Mutations in an antibody Fv directed at a bacterial DUF4411 family protein

The binder covers a surface of helices and loops on a bacterial DUF4411 family protein, where acidic side chains and arginines lie among hydrophobic ones. All structures are computed, and each mutation's effect is inferred from how a structure prediction scores the interface, not measured.

Target: MDLREGPSTRIDLEEDVDVDLLRRVIEEGYARDLTDQEIEIIGRDPFLISHALKSPDQRCVVTAEISKPSKQRANRKVPDVCNDFGIRPMDSF

Starting Fv: VH: EVQLVQSGPELKKPGASVKVSCKASGYTFAYYFINWVRQAPGQGLEWMGWILPLTGETTYADDFKGRFVFSLDTSVSTAYLQISSLKAEDTAVYYCERFPDNVNWGQGTLVTVSS VL: DIQVTQSPSSLSASVGDRVTITCITSTDISYYLNWYQQKPGKVPKLLISGADYLRPGVPSRFSGSGSGTDFTLTISSLQPEDVATYYCLQIYGGVFTFGQGTKVEIK

Predicted structure:
Amino acid sequence: MDLREGPSTRIDLEEDVDVDLLRRVIEEGYARDLTDQEIEIIGRDPFLISHALKSPDQRCVVTAEISKPSKQRANRKVPDVCNDFGIRPMDSF
Amino acid sequence: EVQLVQSGPELKKPGASVKVSCKASGYTFAYYFINWVRQAPGQGLEWMGWILPLTGETTYADDFKGRFVFSLDTSVSTAYLQISSLKAEDTAVYYCERFPDNVNWGQGTLVTVSS
Amino acid sequence: DIQVTQSPSSLSASVGDRVTITCITSTDISYYLNWYQQKPGKVPKLLISGADYLRPGVPSRFSGSGSGTDFTLTISSLQPEDVATYYCLQIYGGVFTFGQGTKVEIK
């Protein structure tokens, strides 16, 4: 899973974390009461999505995950979470 | 089961240094921030700052910029608080705490600074 | 840094009384405020996150309300096991601030 700015510019995960955006992605994108096992499932996905949320018009998330809108909590797929926040998900091809 | 286990109590003289450890287990260390929180005897809680194991990024509260340094050893899932040039007013219990969930706390480490 | 003023600093009430504790912040922090309970010799325990979300396992007599700058923790019917010091924590913007604390005692 990659973060990009514009059509092709790859962005490194070195950026400082915006804690409020990260919290929004976790709580509003997944759930407010995720279990420790659920946190393991979502891994570093919320960090990447939160960086895209800093500039949603300029940034997108590249993922191999396939949209599955019926999944809930930690089982939600990256494209579906991105769509909640107005972030464009892109195919990893 | 998530656990944060802190190092034992310390008795120090003014001017010395101390390093408090916070060993995490039961979860992927990289994915949670570690807060450090101070509580002087009979006093309230003070937020000192946090460190993010994923990146090593730190933030310190204004009163804790300088003599207080957060660090990590990710190979053993451990966070550290180092306090240099210890003063009597540094006498407190120091907690580590995991966020963003804010549920799991270390048991606290009493640091006593006395002549 | 965001200032947090917690009141009262202490209170004494009878079993069954309604208890309220307030935190007022210097700037609008939306709903980004937590409430903690700390019993003597124990580590703090999160009661309420995000101003009003009651954590699993916390008794329903506890509730939180407010947003922006004014926040309230309510114990609808004080019980003997509620003797503790209560703290709010503002968690807006990645730089956090505890309230001074409120000691709650039984008359």
């Amino acid at each position: 899973m990659d973060l990009r700015e514009g059509p092709s510019t790859r962005i490194d995960l070195e950026e400082d974390v915006d804690v409020d955006l990260l919290r929004r992605v976790i709580e509003e994108g997944y759930a407010r009461d995720l279990t420790d096992q659920e946190i393991e499932i979502i891994g570093r996905d919320p960090f990447l999505i939160s960086h895209a949320l800093k500039s949603p018009d300029q940034r997108c998330v590249v993922t191999a995950e396939i949209s599955k809108p019926s999944k809930q909590r930690a089982n939600r797929k990256v494209p579906d979470v991105c769509n909640d926040f107005g972030i464009r998900p892109m195919d990893s091809f | 089961e998530v656990q944060l286990v802190q190092s034992g109590p310390e008795l120090k003289k003014p001017g010395a240094s101390v390093k408090v450890s916070c060993k995490a287990s039961g979860y992927t260390f990289a994915y949670y921030f570690i807060n450090w929180v101070r509580q002087a005897p009979g006093q309230g809680l003070e937020w000192m700052g946090w460190i993010l194991p994923l990146t090593g990024e730190t933030t310190y509260a204004d009163d804790f910029k300088g003599r207080f340094v957060f660090s990590l050893d990710t190979s053993v899932s451990t966070a550290y608080l180092q306090i240099s040039s210890l003063k009597a007013e540094d006498t407190a219990v120091y907690y580590c705490e995991r966020f963003p969930d804010n549920v799991n706390w270390g048991q606290g480490t009493l640091v006593t600074v006395s002549s | 840094d965001i200032q947090v003023t917690q009141s009262p600093s202490s209170l004494s009430a009878s079993v069954g009384d309604r208890v309220t504790i307030t935190c007022i912040t210097s700037t609008d922090i939306s709903y980004y405020l937590n409430w903690y309970q700390q019993k003597p010799g124990k580590v703090p325990k999160l009661l309420i996150s995000g101003a009003d979300y009651l954590r699993p396992g916390v008794p329903s007599r506890f509730s939180g309300s407010g947003s922006g700058t004014d926040f309230t923790l309510t114990i609808s019917s004080l019980q003997p096991e509620d003797v503790a010091t209560y703290y709010c924590l503002q968690i807006y913007g990645g730089v956090f601030t505890f309230g001074q604390g409120t000691k709650v005692e039984i008359k």

Binder residues are labelled HC (heavy chain) or LC (light chain), and unlabelled residues belong to the target. Numbering is sequential along each chain.

Step 1. Leucine goes in place of HC Phe33, which rests against Val17, Val19 and Leu22, and phenylalanine in place of LC Tyr53, which touches Arg32 and hydrogen-bonds to Asp33. The predicted loss is large. No reliable pose emerges, and either reduced hydrophobic bulk or the missing hydroxyl could be responsible.

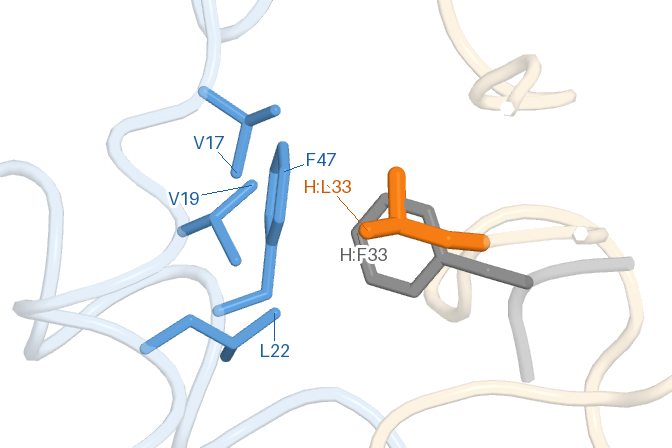
Leucine in place of HC Phe33 near Val17, Val19, Leu22 and Phe47, with the old side chain gray, the new orange and target residues blue. Only one of the repeated predictions is pictured each time, with dashes for its possible hydrogen bonds; some don't hold up in repeat predictions, and the text doesn't count them.

Step 2. Asparagine in place of HC Arg98 accompanies tryptophan in place of LC Ile91. The arginine forms a salt bridge with Asp36, while the isoleucine meets Arg23 through packing and a backbone hydrogen bond. Predicted binding is greatly reduced. The pose is uncertain, but a lost charge pair and crowding by the indole are both plausible causes.

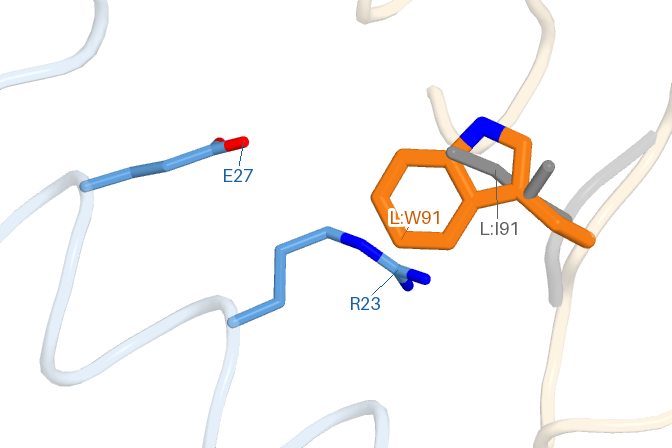
Tryptophan in place of LC Ile91, overlaid on the earlier pose beside Arg23 and Glu27.

Step 3. CDR-H1 takes lysine in place of HC Tyr31, which lies against Gly43 and Arg44, and isoleucine in place of HC Tyr32, which contacts Ile39. The variant is far inferior by the score. It cannot be placed confidently, perhaps because removing both rings leaves too little support against the target.

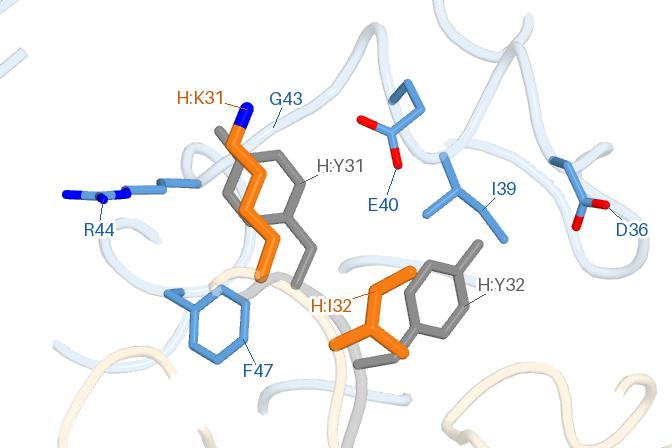
Lysine and isoleucine in place of HC Tyr31 and HC Tyr32, near Ile39, Gly43 and Arg44.

Step 4. Glutamine goes in place of HC Glu57, which sits against Asp16 and hydrogen-bonds to the Val17 backbone, and asparagine in place of LC Ile29, which has no consistent target contact. A predicted gain makes this the working design. The glutamine keeps the hydrogen bond and touches both target residues, while the asparagine remains unengaged. Relief of repulsion from Asp16 is the likely reason, although the mutations are not tested separately.

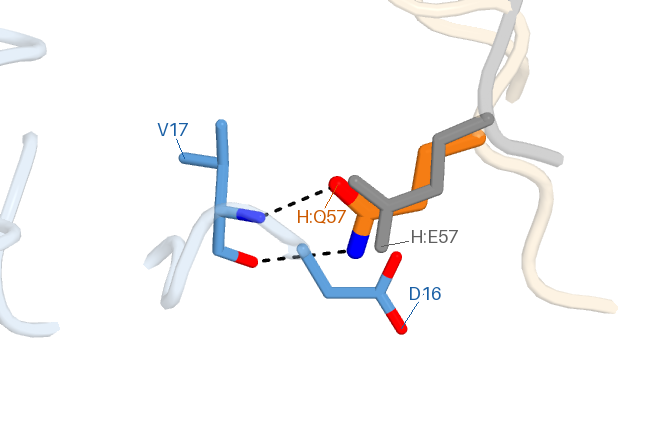
Glutamine in place of HC Glu57, beside Asp16 and Val17.

Step 5. Tyrosine in place of HC Thr28, a hydrogen-bond partner of Glu40, comes with glutamate in place of HC Pro100, which grazes Arg23 and Ile26 from CDR-H3. The pair is predicted to boost binding and is carried forward. The tyrosine lies against Glu40, and the glutamate forms a salt bridge with Arg23. HC Tyr31 also gains contact with Ile39 and Glu40, and HC Asp101 trades its proximity to the like-charged Asp36 for a hydrogen bond to the Leu34 backbone, while HC Phe33 leaves Val17. Either mutation could underlie the gain.

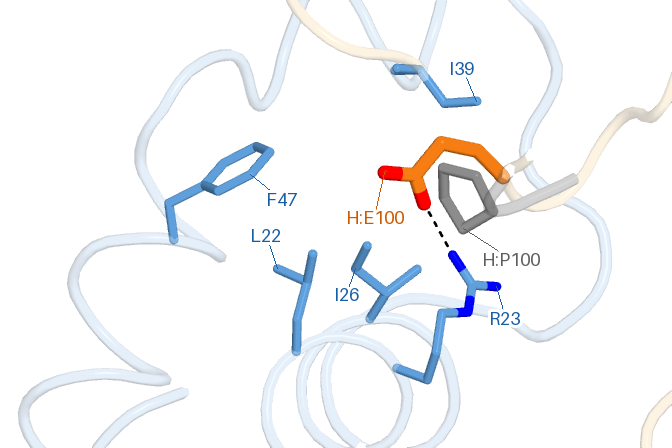
Glutamate in place of HC Pro100, near Leu22, Arg23 and Ile26.

Step 6. Phenylalanine goes in place of both HC Tyr28, which touches Glu40, and HC Tyr32, which contacts Ile39 and now hydrogen-bonds to Asp36. A large predicted loss follows, with no dependable pose. Only hydroxyls are removed, which points to the Asp36 bond without isolating it.

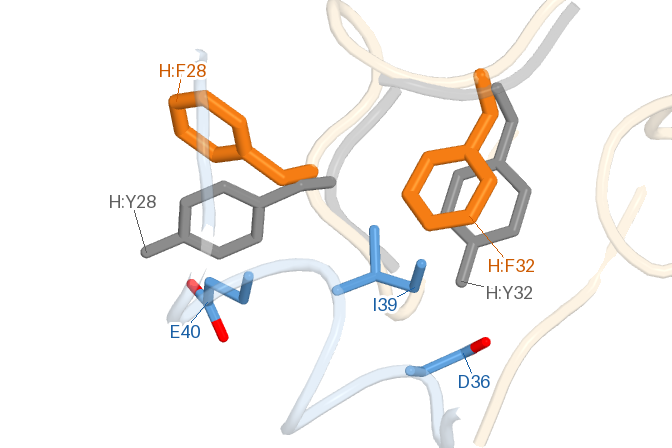
Phenylalanine in place of HC Tyr28 and HC Tyr32, with Asp36, Ile39 and Glu40.

Step 7. CDR-H2 receives isoleucine in place of HC Leu54, which nestles against Arg44 and Phe47. Predicted binding is sharply reduced. Isoleucine retains both partners, and HC Tyr31 loses Glu40. Branching nearer the backbone may fit poorly, but the contacts do not explain so large an effect.

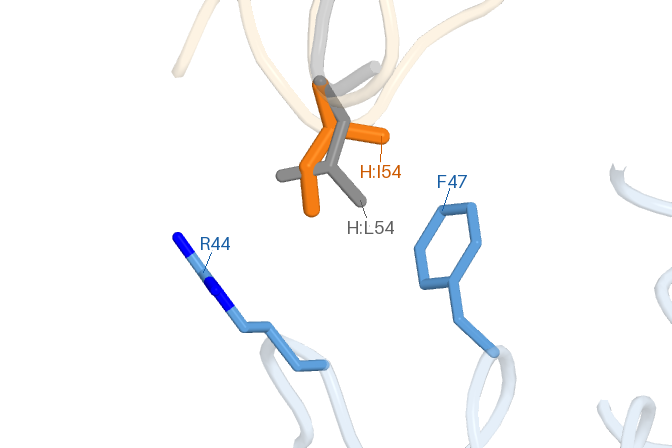
Isoleucine in place of HC Leu54, beside Arg44 and Phe47.

Step 8. Arginine goes in place of HC Tyr27, which only brushes Asp36. This is predicted to diminish binding. The arginine forms a salt bridge with Glu40, while LC Tyr32 loses contact with Glu27. The new charge pair may not compensate for a ring that helps shape CDR-H1.

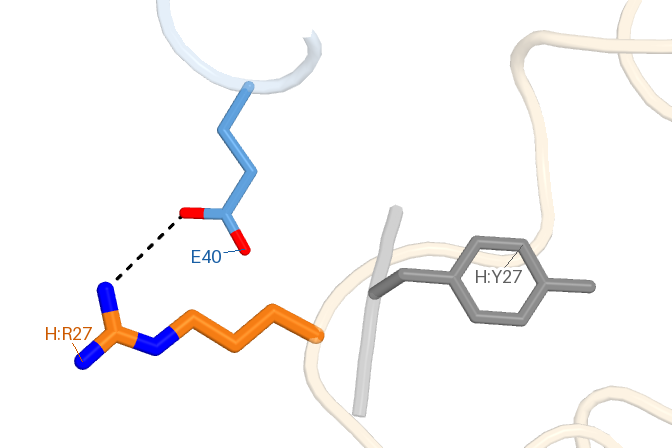
Arginine in place of HC Tyr27 near Glu40, with the earlier binder overlaid on the new pose.

Step 9. Glutamate in place of HC Tyr28, which touches Glu40, is paired with asparagine in place of HC Tyr31, which covers Ile39, Glu40 and Gly43. By the score, the result is far inferior to the working design. Its pose is unresolved, but an acid beside Glu40 and the loss of aromatic packing could both contribute.

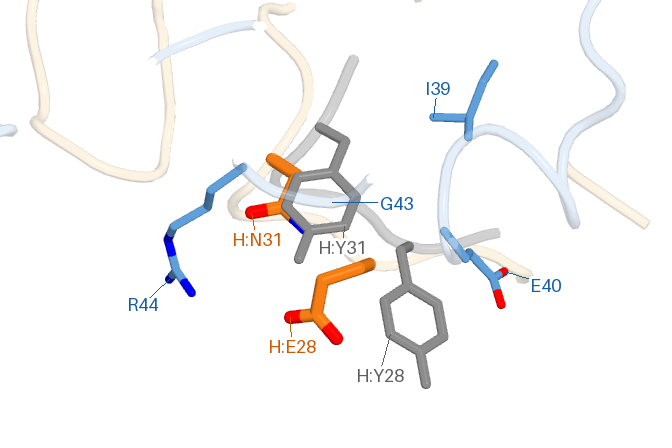
Glutamate and asparagine in place of HC Tyr28 and HC Tyr31, overlaid on the earlier pose near Ile39, Glu40 and Gly43.

Step 10. CDR-L2 takes valine in place of LC Asp52, the salt-bridge partner of Arg32. This single mutation brings a large predicted loss and leaves the pose uncertain. Valine cannot pair with arginine, which suggests that the bridge is an important anchor.

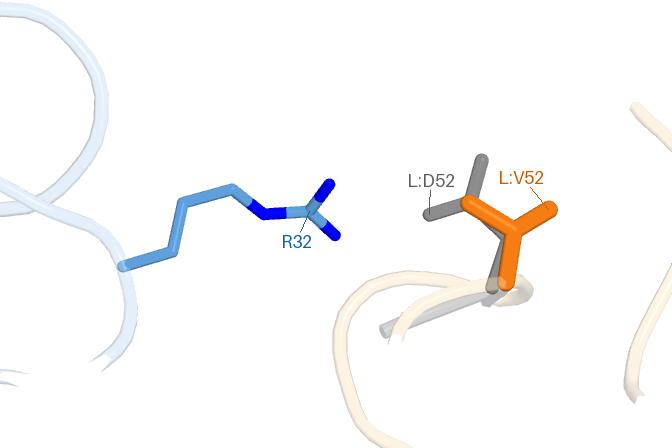
Valine in place of LC Asp52, overlaid on the earlier pose beside Arg32.

Step 11. Serine goes in place of HC Phe99, which skims Arg23, and tryptophan in place of LC Tyr53, which touches and hydrogen-bonds to Asp33. Predicted binding is greatly reduced, and no trustworthy arrangement is found. Tryptophan lacks the tyrosine hydroxyl, and serine may leave CDR-H3 less supported, but these effects cannot be separated.

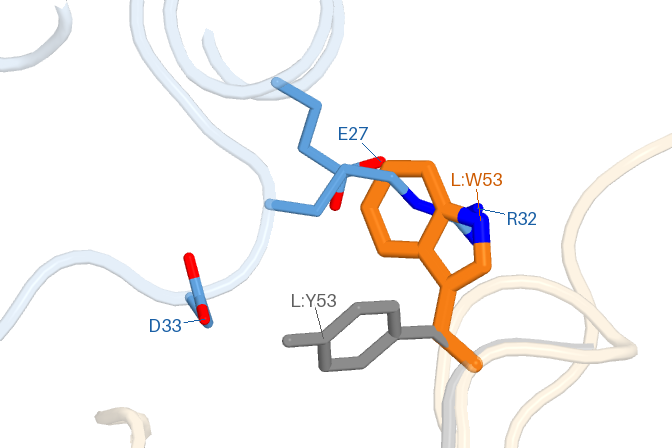
Tryptophan in place of LC Tyr53, overlaid on the earlier pose near Glu27, Arg32 and Asp33.

Step 12. Lysine goes in place of HC Tyr28, whose ring lies against Glu40. The variant is inferior by the score. Lysine touches Glu40 without forming a salt bridge, and HC Tyr31 loses its own contact there. A broad ring appears to serve this site better than a flexible positive charge.

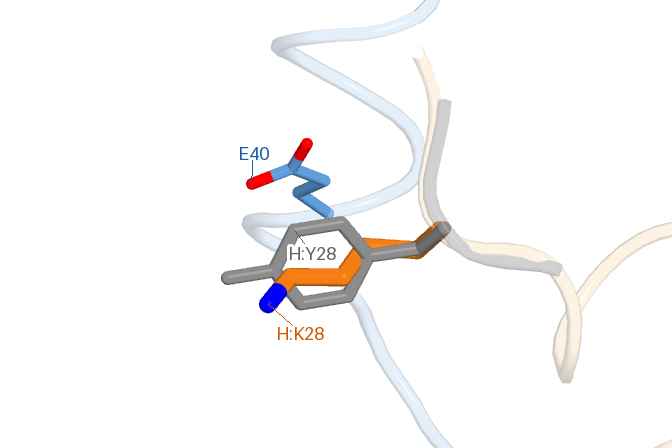
Lysine in place of HC Tyr28, beside Glu40.

Step 13. CDR-H3 receives isoleucine in place of HC Asp101, which forms a salt bridge with Arg23, touches Leu34 and hydrogen-bonds to its backbone. Predicted binding is improved, and the mutation joins the working design. Isoleucine fits against Ile26, Arg32, Asp33 and Leu34. HC Glu100 exchanges its Arg23 bridge for contact with Ile26, and LC Ile91 regains packing against Arg23. Despite its charged surroundings, this site seems to favor nonpolar packing over the polar bonds given up.

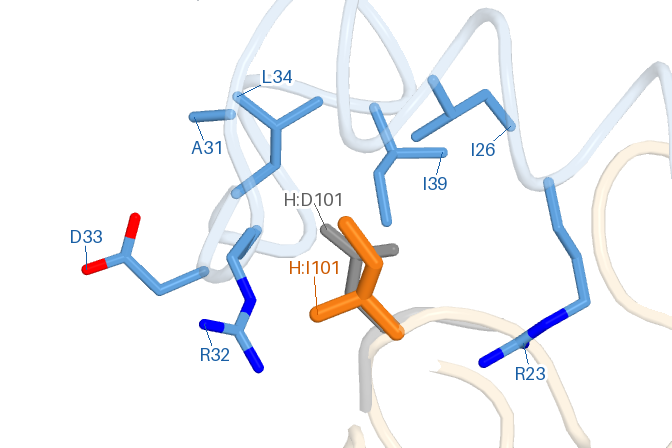
Isoleucine in place of HC Asp101, among Arg23, Ile26, Arg32, Asp33 and Leu34.

Step 14. Valine goes in place of HC Tyr31, which spans Ile39, Glu40, Gly43 and Arg44, and asparagine in place of LC Gly50, whose backbone hydrogen-bonds to Arg32. Predicted binding is essentially unchanged, and neither mutation is kept. Valine reaches Phe47 and asparagine hydrogen-bonds to Arg23 and Glu27, while LC Tyr53 loses its Asp33 bond and LC Ile91 its Arg23 packing. The new and lost contacts may roughly cancel.

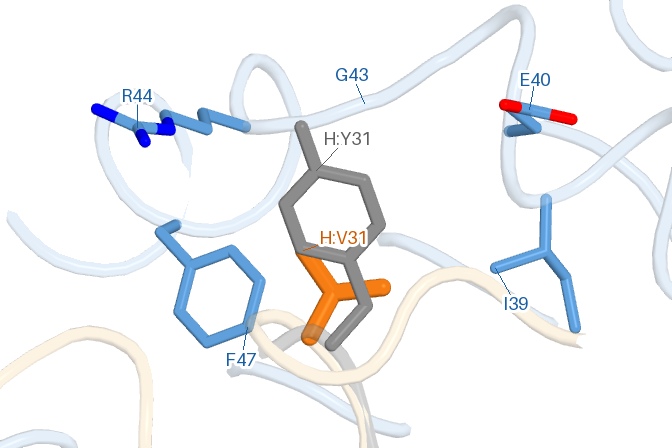
Valine in place of HC Tyr31, near Ile39, Glu40, Gly43, Arg44 and Phe47.

Step 15. Asparagine again goes in place of HC Arg98, the salt-bridge partner of Asp36, this time alone. It is predicted to diminish binding severely. The asparagine makes no lasting target contact, HC Tyr32 loses its Asp36 bond, and HC Tyr31 and HC Glu100 lose some packing. New contacts from HC Val2 to Asp36 and HC Tyr31 to Phe47 do not compensate, so the bridge probably helps position its neighbors too.

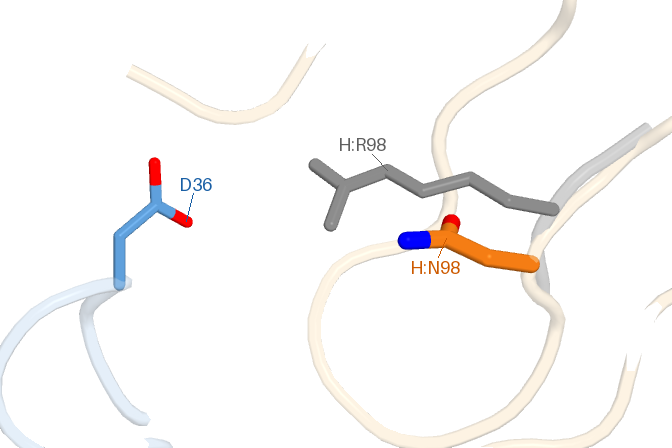
Asparagine in place of HC Arg98, beside Asp36.

Step 16. Leucine in place of HC Ile101, which contacts Ile26 and Arg32 through Leu34, accompanies arginine in place of LC Gly93, whose backbone hydrogen-bonds to Asp20. The variant is about equal by the score, so the working design stands. Leucine keeps the same partners and adds Glu27, and arginine preserves the backbone bond, which plausibly explains the tolerance.

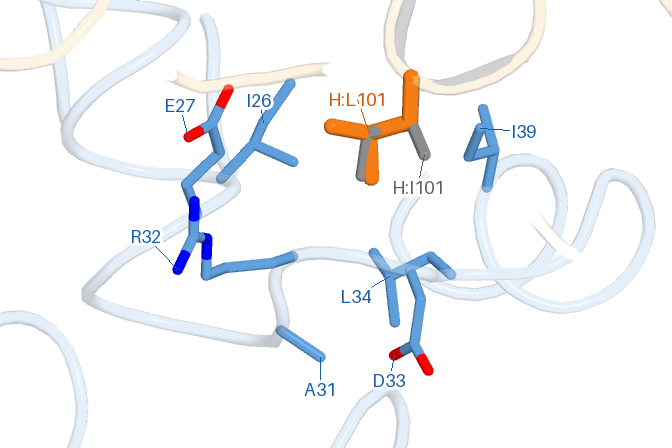
Leucine in place of HC Ile101, among Ile26, Glu27, Arg32, Asp33 and Leu34.

Step 17. Arginine goes in place of HC Ile101, seated against Ile26 and Arg32 through Leu34, and valine in place of LC Gly50, which bonds to Arg32 through its backbone. The outcome is a predicted loss. The arginine retains only Ile26, the valine scarcely reaches Glu27, and HC Glu100 loses Ile26. Both mutations give up contact with the Arg32 loop, so either may be responsible.

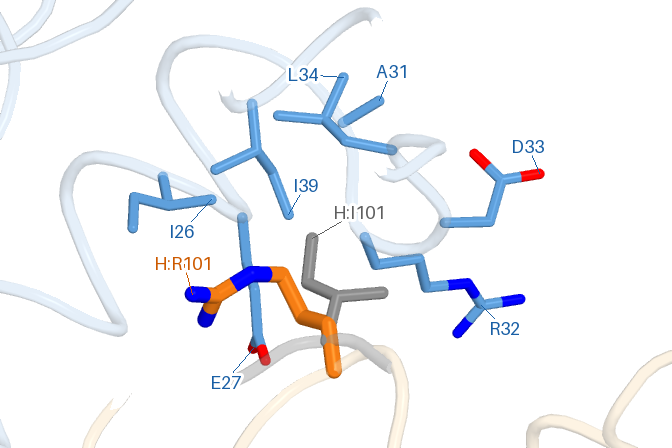
Arginine in place of HC Ile101, among Ile26, Glu27, Arg32, Asp33 and Leu34.

The best design is that of step 13, which carries HC Tyr28, HC Gln57, HC Glu100, HC Ile101 and LC Asn29. It is far superior to the starting Fv by the score, and its interface is predicted with confidence.

Final Fv: VH: EVQLVQSGPELKKPGASVKVSCKASGYYFAYYFINWVRQAPGQGLEWMGWILPLTGQTTYADDFKGRFVFSLDTSVSTAYLQISSLKAEDTAVYYCERFEINVNWGQGTLVTVSS VL: DIQVTQSPSSLSASVGDRVTITCITSTDNSYYLNWYQQKPGKVPKLLISGADYLRPGVPSRFSGSGSGTDFTLTISSLQPEDVATYYCLQIYGGVFTFGQGTKVEIK

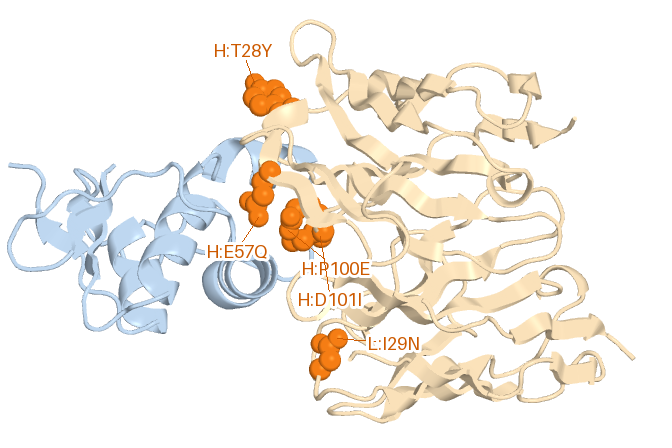
The final complex, with the target pale blue, the binder pale orange and side chains that differ from the start as orange spheres.

The predictions favor a binder that pairs with two target charges, using HC Arg98 for Asp36 and LC Asp52 for Arg32. They also favor nonpolar packing: isoleucine, or probably leucine, at HC 101 against Ile26 and Leu34, and leucine over isoleucine at HC 54 against Arg44 and Phe47. At HC 28, tyrosine is preferred to lysine beside Glu40. Paired mutations suggest, less firmly, phenylalanine at HC 33 for Val19 and Leu22, tyrosine hydroxyls at HC 32 and LC 53 for Asp36 and Asp33, neutral glutamine at HC 57 beside Asp16, and glutamate at HC 100. The predictions argue against removing either anchoring salt bridge, stripping several rings from CDR-H1 together, or placing acids beside target acids. Nor do they reward simply adding positive charge near Glu40 at the cost of an aromatic ring.